Engineer: This site is largely a greasy helical surface, with a few polar and charged side chains among the hydrocarbon. A binder has to cover the nonpolar parts without leaving polar groups stranded. The target is an HTH luxR-type domain-containing protein from Sphingomonadaceae, possibly just one domain of it, and the binder is a nanobody.

The target sequence is: MAASQVASLTPRQRDVLQGMLAGLLNKQIAFSLGISEKTVKMHRAQLMLSLQTGTTAATVRVAVEAAFAPLFTRDHK

The starting nanobody is: EVQLVESGGGLVQPGGSLRLSCAASGRLRNIVMMGWYRQAPGKGRELVAGIISAGGITGYADSVKGRFTISRDNAKNTLYLQMNSLRPEDTAVYYCAFLELGSGSIFGGDFDYWGQGTLVTVSS

In silico complex, binder last:
Amino acid sequence: MAASQVASLTPRQRDVLQGMLAGLLNKQIAFSLGISEKTVKMHRAQLMLSLQTGTTAATVRVAVEAAFAPLFTRDHK
Amino acid sequence: EVQLVESGGGLVQPGGSLRLSCAASGRLRNIVMMGWYRQAPGKGRELVAGIISAGGITGYADSVKGRFTISRDNAKNTLYLQMNSLRPEDTAVYYCAFLELGSGSIFGGDFDYWGQGTLVTVSS
């Protein structure tokens, strides 16, 4: 379930999610990704809605769970 | 440039313990996750344990929960994996991997930096 939820995110939503995992503030994520802080906040709201989470902590737990799920994807590159 | 060097692998009997180390050199910035992967002969590479930069949250594969502990030494830029109660199915080459924000992904194991691996053999 967590793996399929994360797979439904857009590439930009996944980038913002990984910024949250890095422990960065919205401003720091914006700077690292070359986008506005407003855009980061929009992606955060959208990804949390898609993952059905209400907090950063819950969102991080879903991402961790997805990382450990068995995947039938292509080999690592 | 970041380089990762694993150590601590070897041959051990079932029920034994090993402690793996991964020393990182170079500049680390905006690290999302540090992790240990393993690859057994004829198998795909799997994530065994990870530590997330946000809050130091750790995660473990179900197959190692309660037996393996991931940790880091902030002062030495070193990642550890304490492996207890080892079983023959833990036999694999173990790799440390670090992910920076912006280029890779924790999903599917697309990490930026990988060590060369250290072999762990659990055999009676």

Analyst: Every structure and binding verdict here is computed, not measured. Numbering runs sequentially along each chain, with no antibody scheme. Each trial is compared with the parent sequence, meaning the best design so far.

Engineer: How does the starting nanobody sit?

Analyst: Its CDR1 reaches the target's Gln18, Leu24, Ser32 and Phe68, while CDR2 covers Leu21, Ala22 and Val64. CDR3 hydrogen-bonds to the target's Gln18 and sets its own Phe107 against Val6, Arg14, Leu17, Ala63, Ala66 and Ala67.

Engineer: What does Gly50Asp in CDR2 do?

Analyst: It is expected to hurt badly. Gly50 only grazes the target's Phe68, and with aspartate no reliable binding arrangement emerges. A carboxylate probably finds neither room nor a partner beside that ring.

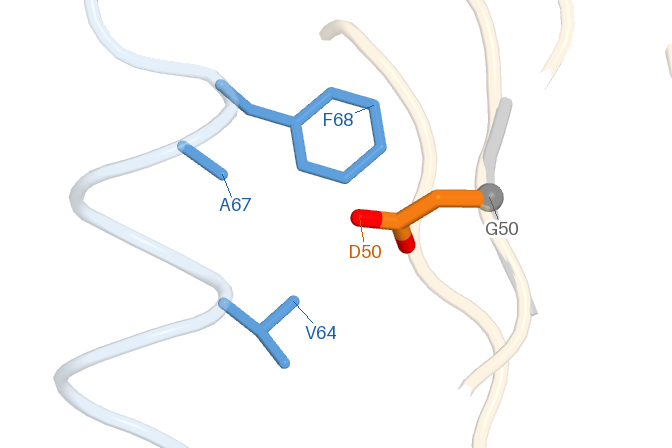
Gly50Asp, laid onto the parent's pose near target Val64, Ala67 and Phe68, with the old side chain gray, the new one orange and target residues blue. Only one of the repeated predictions is pictured each time, with dashes for its possible hydrogen bonds; some don't hold up in repeat predictions, and the text doesn't count them.

Engineer: And Phe107Gln in CDR3?

Analyst: Predicted binding is weaker. Glutamine merely brushes the target's Ala3, Ala7, Ala66 and Ala67, the nanobody moves, and its Ser105 and Ile106 lose their hydrogen bonds to target Gln18. A polar amide seems a poor replacement for the ring on this mostly nonpolar patch.

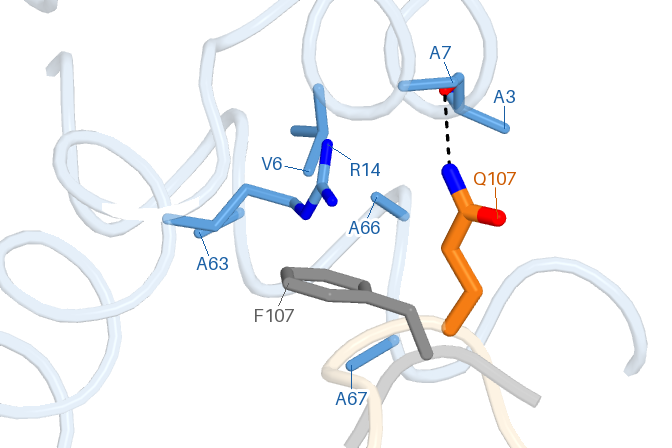
Phe107Gln with target Val6, Arg14, Ala63, Ala66 and Ala67.

Engineer: What about Phe107Ile together with Asn30Tyr in CDR1?

Analyst: The modelled interface is about as good as before. Ile107 leaves the ring's patch for the target's Ala3 and Ala7, while Tyr30 keeps contact with target Leu24 but drops the bond to Ser32. The nanobody resettles, and new contacts with target Ala67, Phe68 and Leu71 may offset the losses. The parent sequence stays.

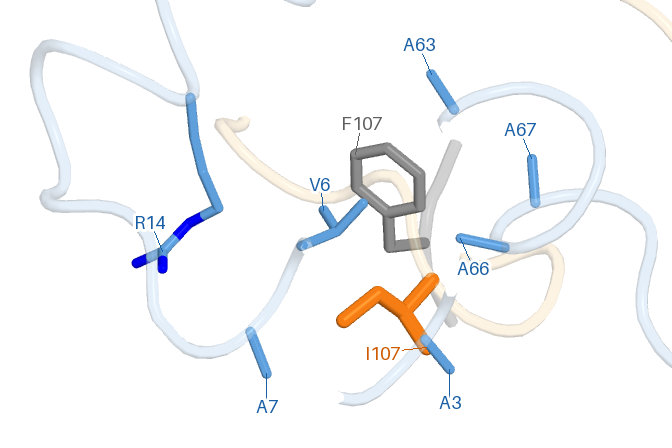
Phe107Ile with target Ala3, Val6, Ala7 and Ala66.

Engineer: Does Asp110Glu in CDR3 matter?

Analyst: The predicted effect is neutral, so it is not kept. Neither acid makes lasting contact with the target, although the nanobody shifts and rearranges some nonpolar contacts.

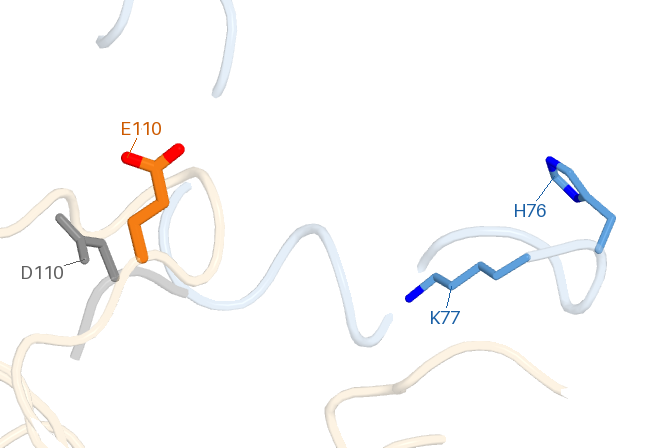
Asp110Glu with target His76 and Lys77.

Engineer: How does Gly50Glu fare with Gly104Asn in CDR3?

Analyst: The predicted effect is strongly negative, and the complex has no dependable geometry. Gly104 normally bonds through its backbone to the target's Gln18. Another acid at binder position 50 is suspect, but this pair cannot separate the two mutations.

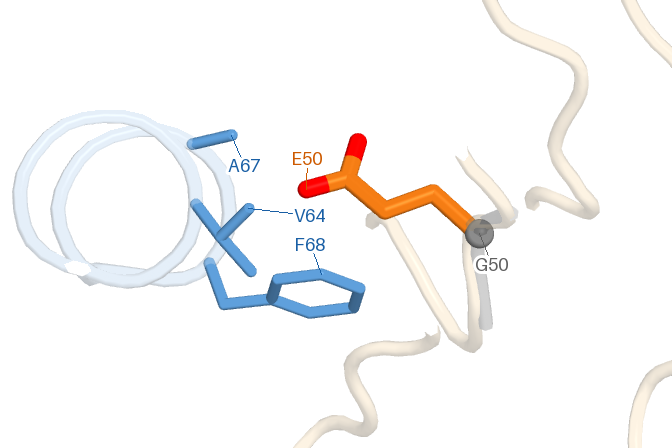
Gly50Glu, laid onto the parent's pose near target Val64, Ala67 and Phe68.

Engineer: What happens with Leu99Ser and Gly108Arg, both in CDR3?

Analyst: The modelled interface improves, and both mutations enter the parent sequence. Ser99 skims the target's Gln18 as leucine did, and Arg108 holds no consistent contact where glycine grazed target Leu71. Elsewhere, the binder's Leu47 trades Phe68 for Leu71, its Ile52 gains Phe68 and its Ile57 gains Val64, while Ser105 loses its hydrogen bond. Similar nonpolar changes accompany Asp110Glu without benefit, so the contacts do not really explain the gain.

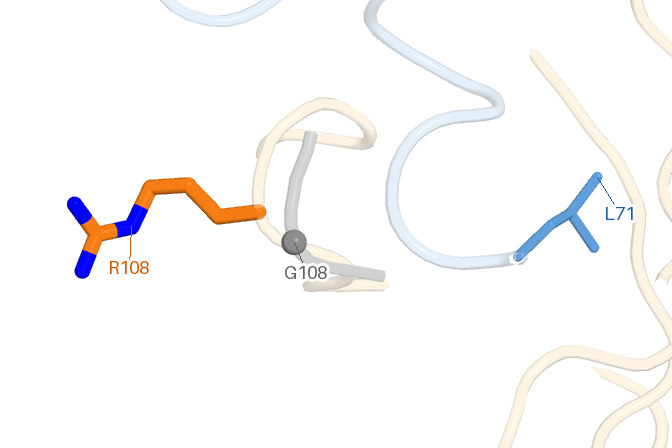
Gly108Arg with target Leu71.

Engineer: What does Ile52Tyr do in CDR2?

Analyst: Predicted binding is far weaker. Ile52 nestles among the target's Leu21, Val64 and Phe68, whereas tyrosine yields no trustworthy placement. The long ring and its hydroxyl probably do not fit this nonpolar space.

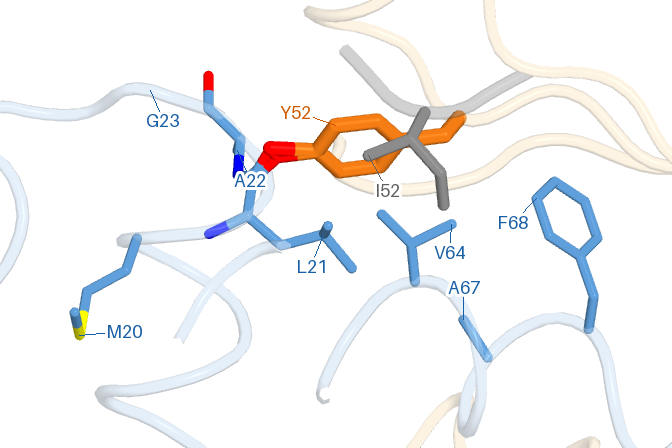
Ile52Tyr with target Leu21, Val64 and Phe68.

Engineer: And Ile31Phe in CDR1 with Gly104Phe?

Analyst: The modelled interface deteriorates sharply. Yet binder residue 31 still just brushes the target's Ala22, and residue 104 keeps its backbone bond to target Gln18. The contacts leave this loss unexplained.

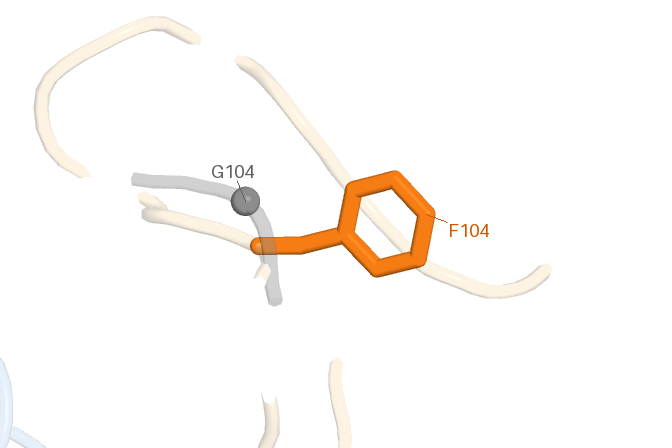
Gly104Phe, with no target residue close enough to be drawn.

Engineer: How about Ser105Arg with Ile106Met in CDR3?

Analyst: The pair is expected to hurt. Arg105 finds no stable partner. Met106 lies against the target's Gln18 and Leu21, but lacks isoleucine's backbone bond to Gln18 and its contact with Ala67. The binder's Gly102 picks up a bond to Gln18, while its Ala54 loses one to Leu21. Either mutation could be responsible.

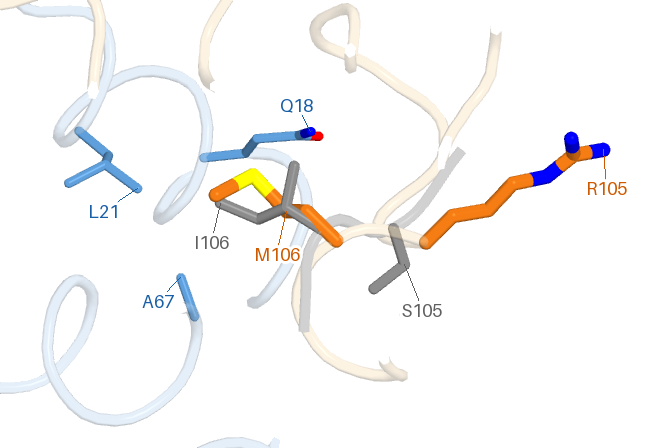
Ile106Met and Ser105Arg with target Gln18, Leu21 and Ala67.

Engineer: What does Thr58His in CDR2 bring?

Analyst: A large negative effect is predicted. Both side chains make only glancing contact with the target's Phe68. The binder's Ser53 loses touch with target Ala22, but that seems too little to explain the drop.

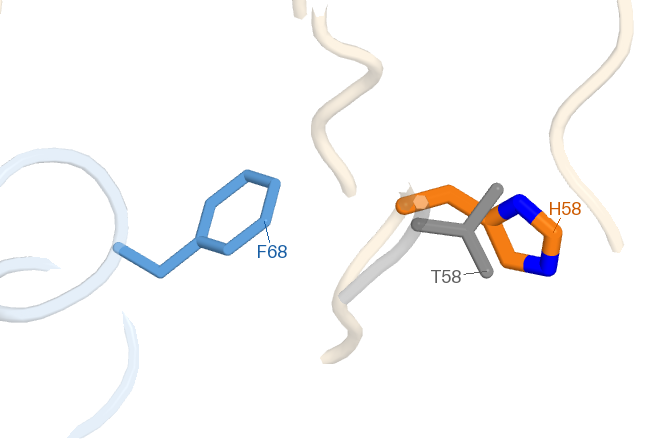
Thr58His with target Phe68.

Engineer: And Val32Asn in CDR1?

Analyst: That is expected to hurt severely, with no credible bound arrangement. Val32 rests against the target's Gln18 and Leu21. Asparagine is similar in size, which suggests that the trouble is burying a polar amide.

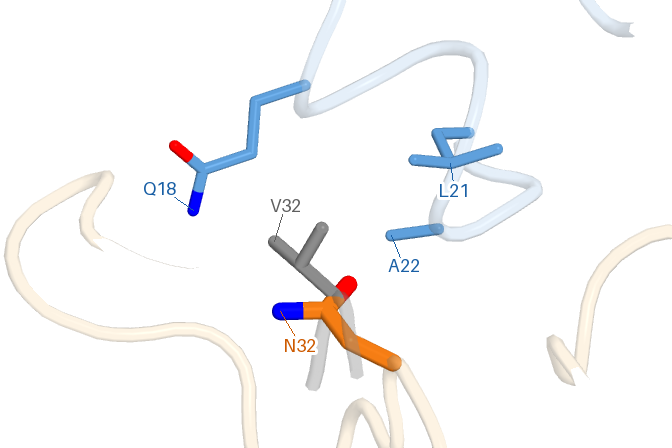
Val32Asn with target Gln18, Leu21 and Ala22.

Engineer: What follows from Ala54Gln in CDR2 with Ile106Ser?

Analyst: Predicted binding is weaker. Gln54 touches the target's Ala22, giving up alanine's contact and backbone bond with Leu21. Ser106 hydrogen-bonds to target Gln18 but loses isoleucine's packing there and on Ala67. Reduced nonpolar contact is a plausible cause, though neither mutation is isolated.

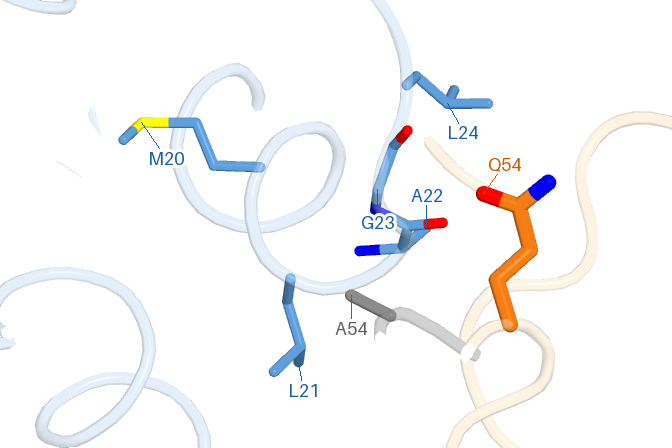
Ala54Gln with target Leu21, Ala22 and Gly23.

Engineer: What about Gly102Asn and Gly104Glu in CDR3?

Analyst: The modelled interface deteriorates greatly. Both residues make backbone bonds to the target's Gln18, and Glu104 forms a salt bridge with target Arg14, but it also approaches the like-charged Asp15. The nanobody moves, losing CDR1 contacts with target Ser32 and Gln18. Repulsion or lost glycine flexibility may outweigh the new bonds.

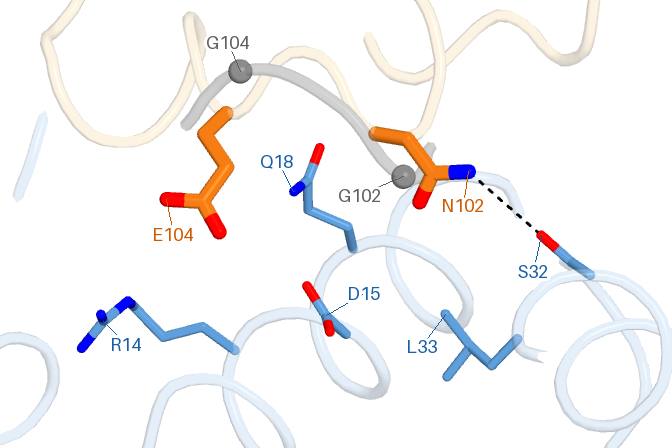
Gly104Glu and Gly102Asn with target Arg14, Asp15 and Gln18.

Engineer: And Ser105Asp on its own?

Analyst: Predicted binding is stronger, and the mutation joins the parent sequence. Serine by now only skims the target's Gln18, whereas aspartate forms a salt bridge with target Arg14. The binder's Phe107 also gains contact with that arginine, and its Leu47 with target Pro70. This position appears to present an acid well to the positive charge.

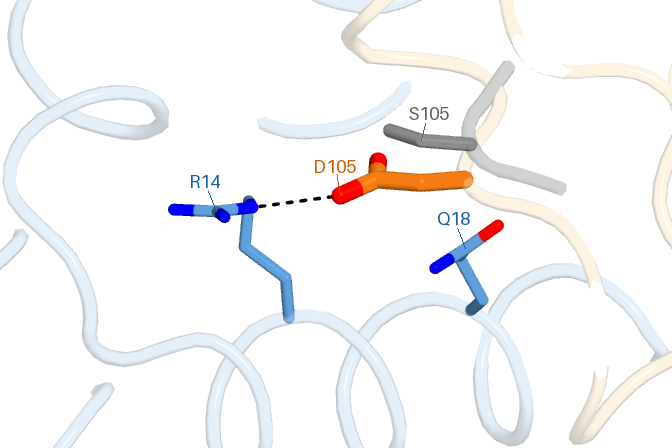
Ser105Asp with target Arg14 and Gln18.

Engineer: What does Ala54Asn do?

Analyst: The predicted effect is negligible, and alanine stays. Asparagine exchanges the contact and backbone bond with the target's Leu21 for contacts with Ala22 and Gly23, apparently an even trade.

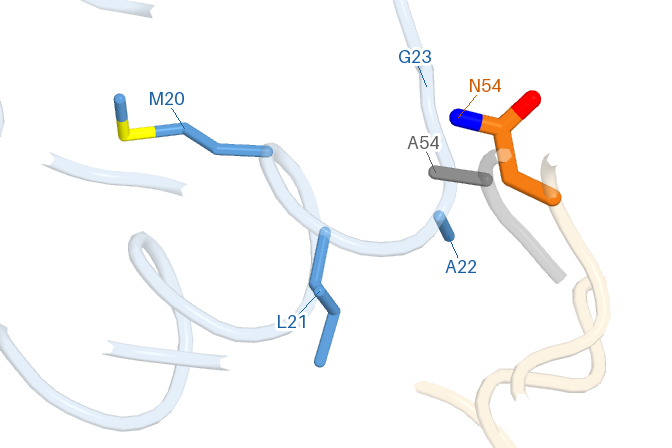
Ala54Asn with target Leu21, Ala22 and Gly23.

Engineer: And Ser53Gly in CDR2?

Analyst: Predicted binding is essentially unchanged, so serine stays. Glycine gives up the target's Ala22 and hardly reaches Leu21, and the binder's Ala54 loses its hold on Leu21. That backbone bond again looks dispensable.

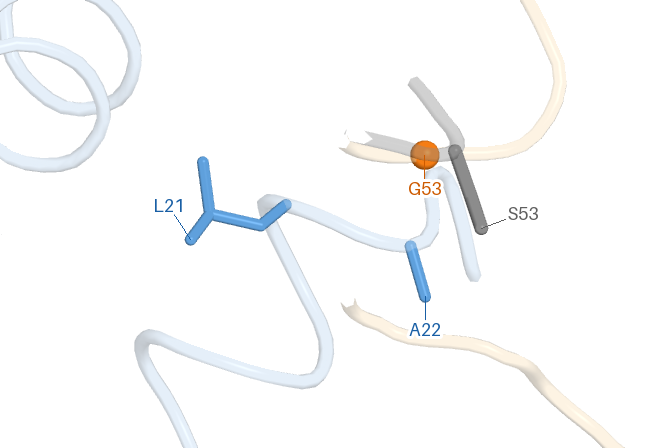
Ser53Gly with target Leu21 and Ala22.

Engineer: How does Ala54Ile compare?

Analyst: It is expected to help, and becomes part of the parent sequence. Isoleucine preserves the backbone bond and contact with the target's Leu21 while reaching Gly23 and Val60. The branched hydrocarbon probably covers nonpolar surface that alanine is too short to reach.

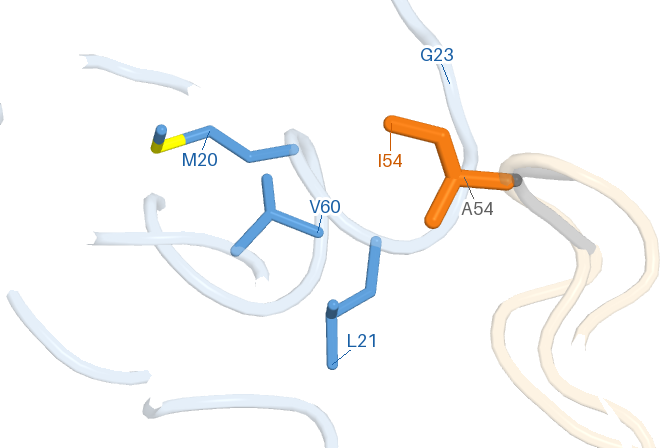
Ala54Ile with target Met20, Leu21, Gly23 and Val60.

Engineer: What about Gly59Tyr in CDR2?

Analyst: The predicted effect is heavily negative, with no convincing docked structure. Gly59 lies just within reach of the target's Phe68 and Leu71, and there is probably no room for a ring between them and the nanobody.

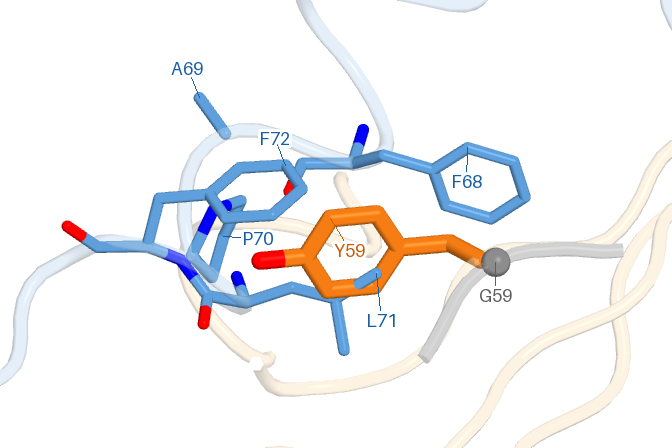
Gly59Tyr, laid onto the parent's pose near target Phe68, Pro70, Leu71 and Phe72.

Engineer: Which design is best overall?

Analyst: The one carrying Ala54Ile, Leu99Ser, Ser105Asp and Gly108Arg. Its interface is confidently modelled, and its predicted binding is far stronger than that of the starting nanobody.

Its sequence is: EVQLVESGGGLVQPGGSLRLSCAASGRLRNIVMMGWYRQAPGKGRELVAGIISIGGITGYADSVKGRFTISRDNAKNTLYLQMNSLRPEDTAVYYCAFSELGSGDIFRGDFDYWGQGTLVTVSS

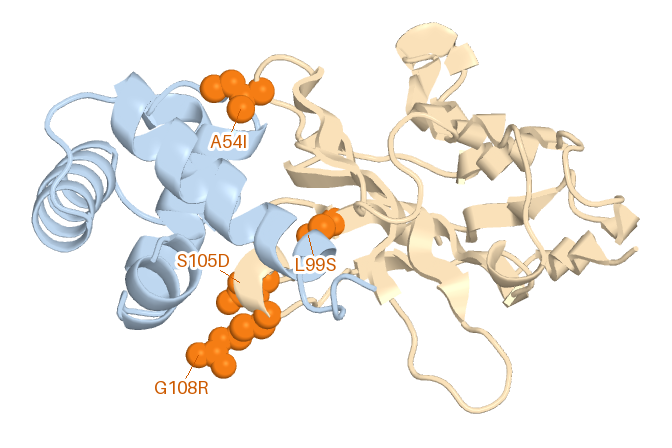
The whole final complex, with the target pale blue, the binder pale orange and side chains that differ from the start as orange spheres.

Engineer: So what does this target want from a binder?

Analyst: The predictions favor compact hydrocarbon side chains around the target's Leu21, Val60, Val64 and Phe68, supplied by the binder's Val32, Ile52 and Ile54, with support from Met33 and Ile57. In CDR3, Leu101 covers target Gly19, Ile29 and Leu33, and Ile106 bonds through its backbone to target Gln18. Phe107 spans the patch around target Leu17 and Ala63, although isoleucine there is tolerated alongside Asn30Tyr. An acid at binder position 105 suits target Arg14. Arg108 ends up near that same positive charge, so its own value is uncertain.

The predictions disfavor acids at binder position 50, tyrosine at 52 or 59, histidine at 58, and polar amides at 32 or 107. Glycine is the cautious choice at 104, since every variant replacing it is predicted to be much worse, though each also carries another mutation.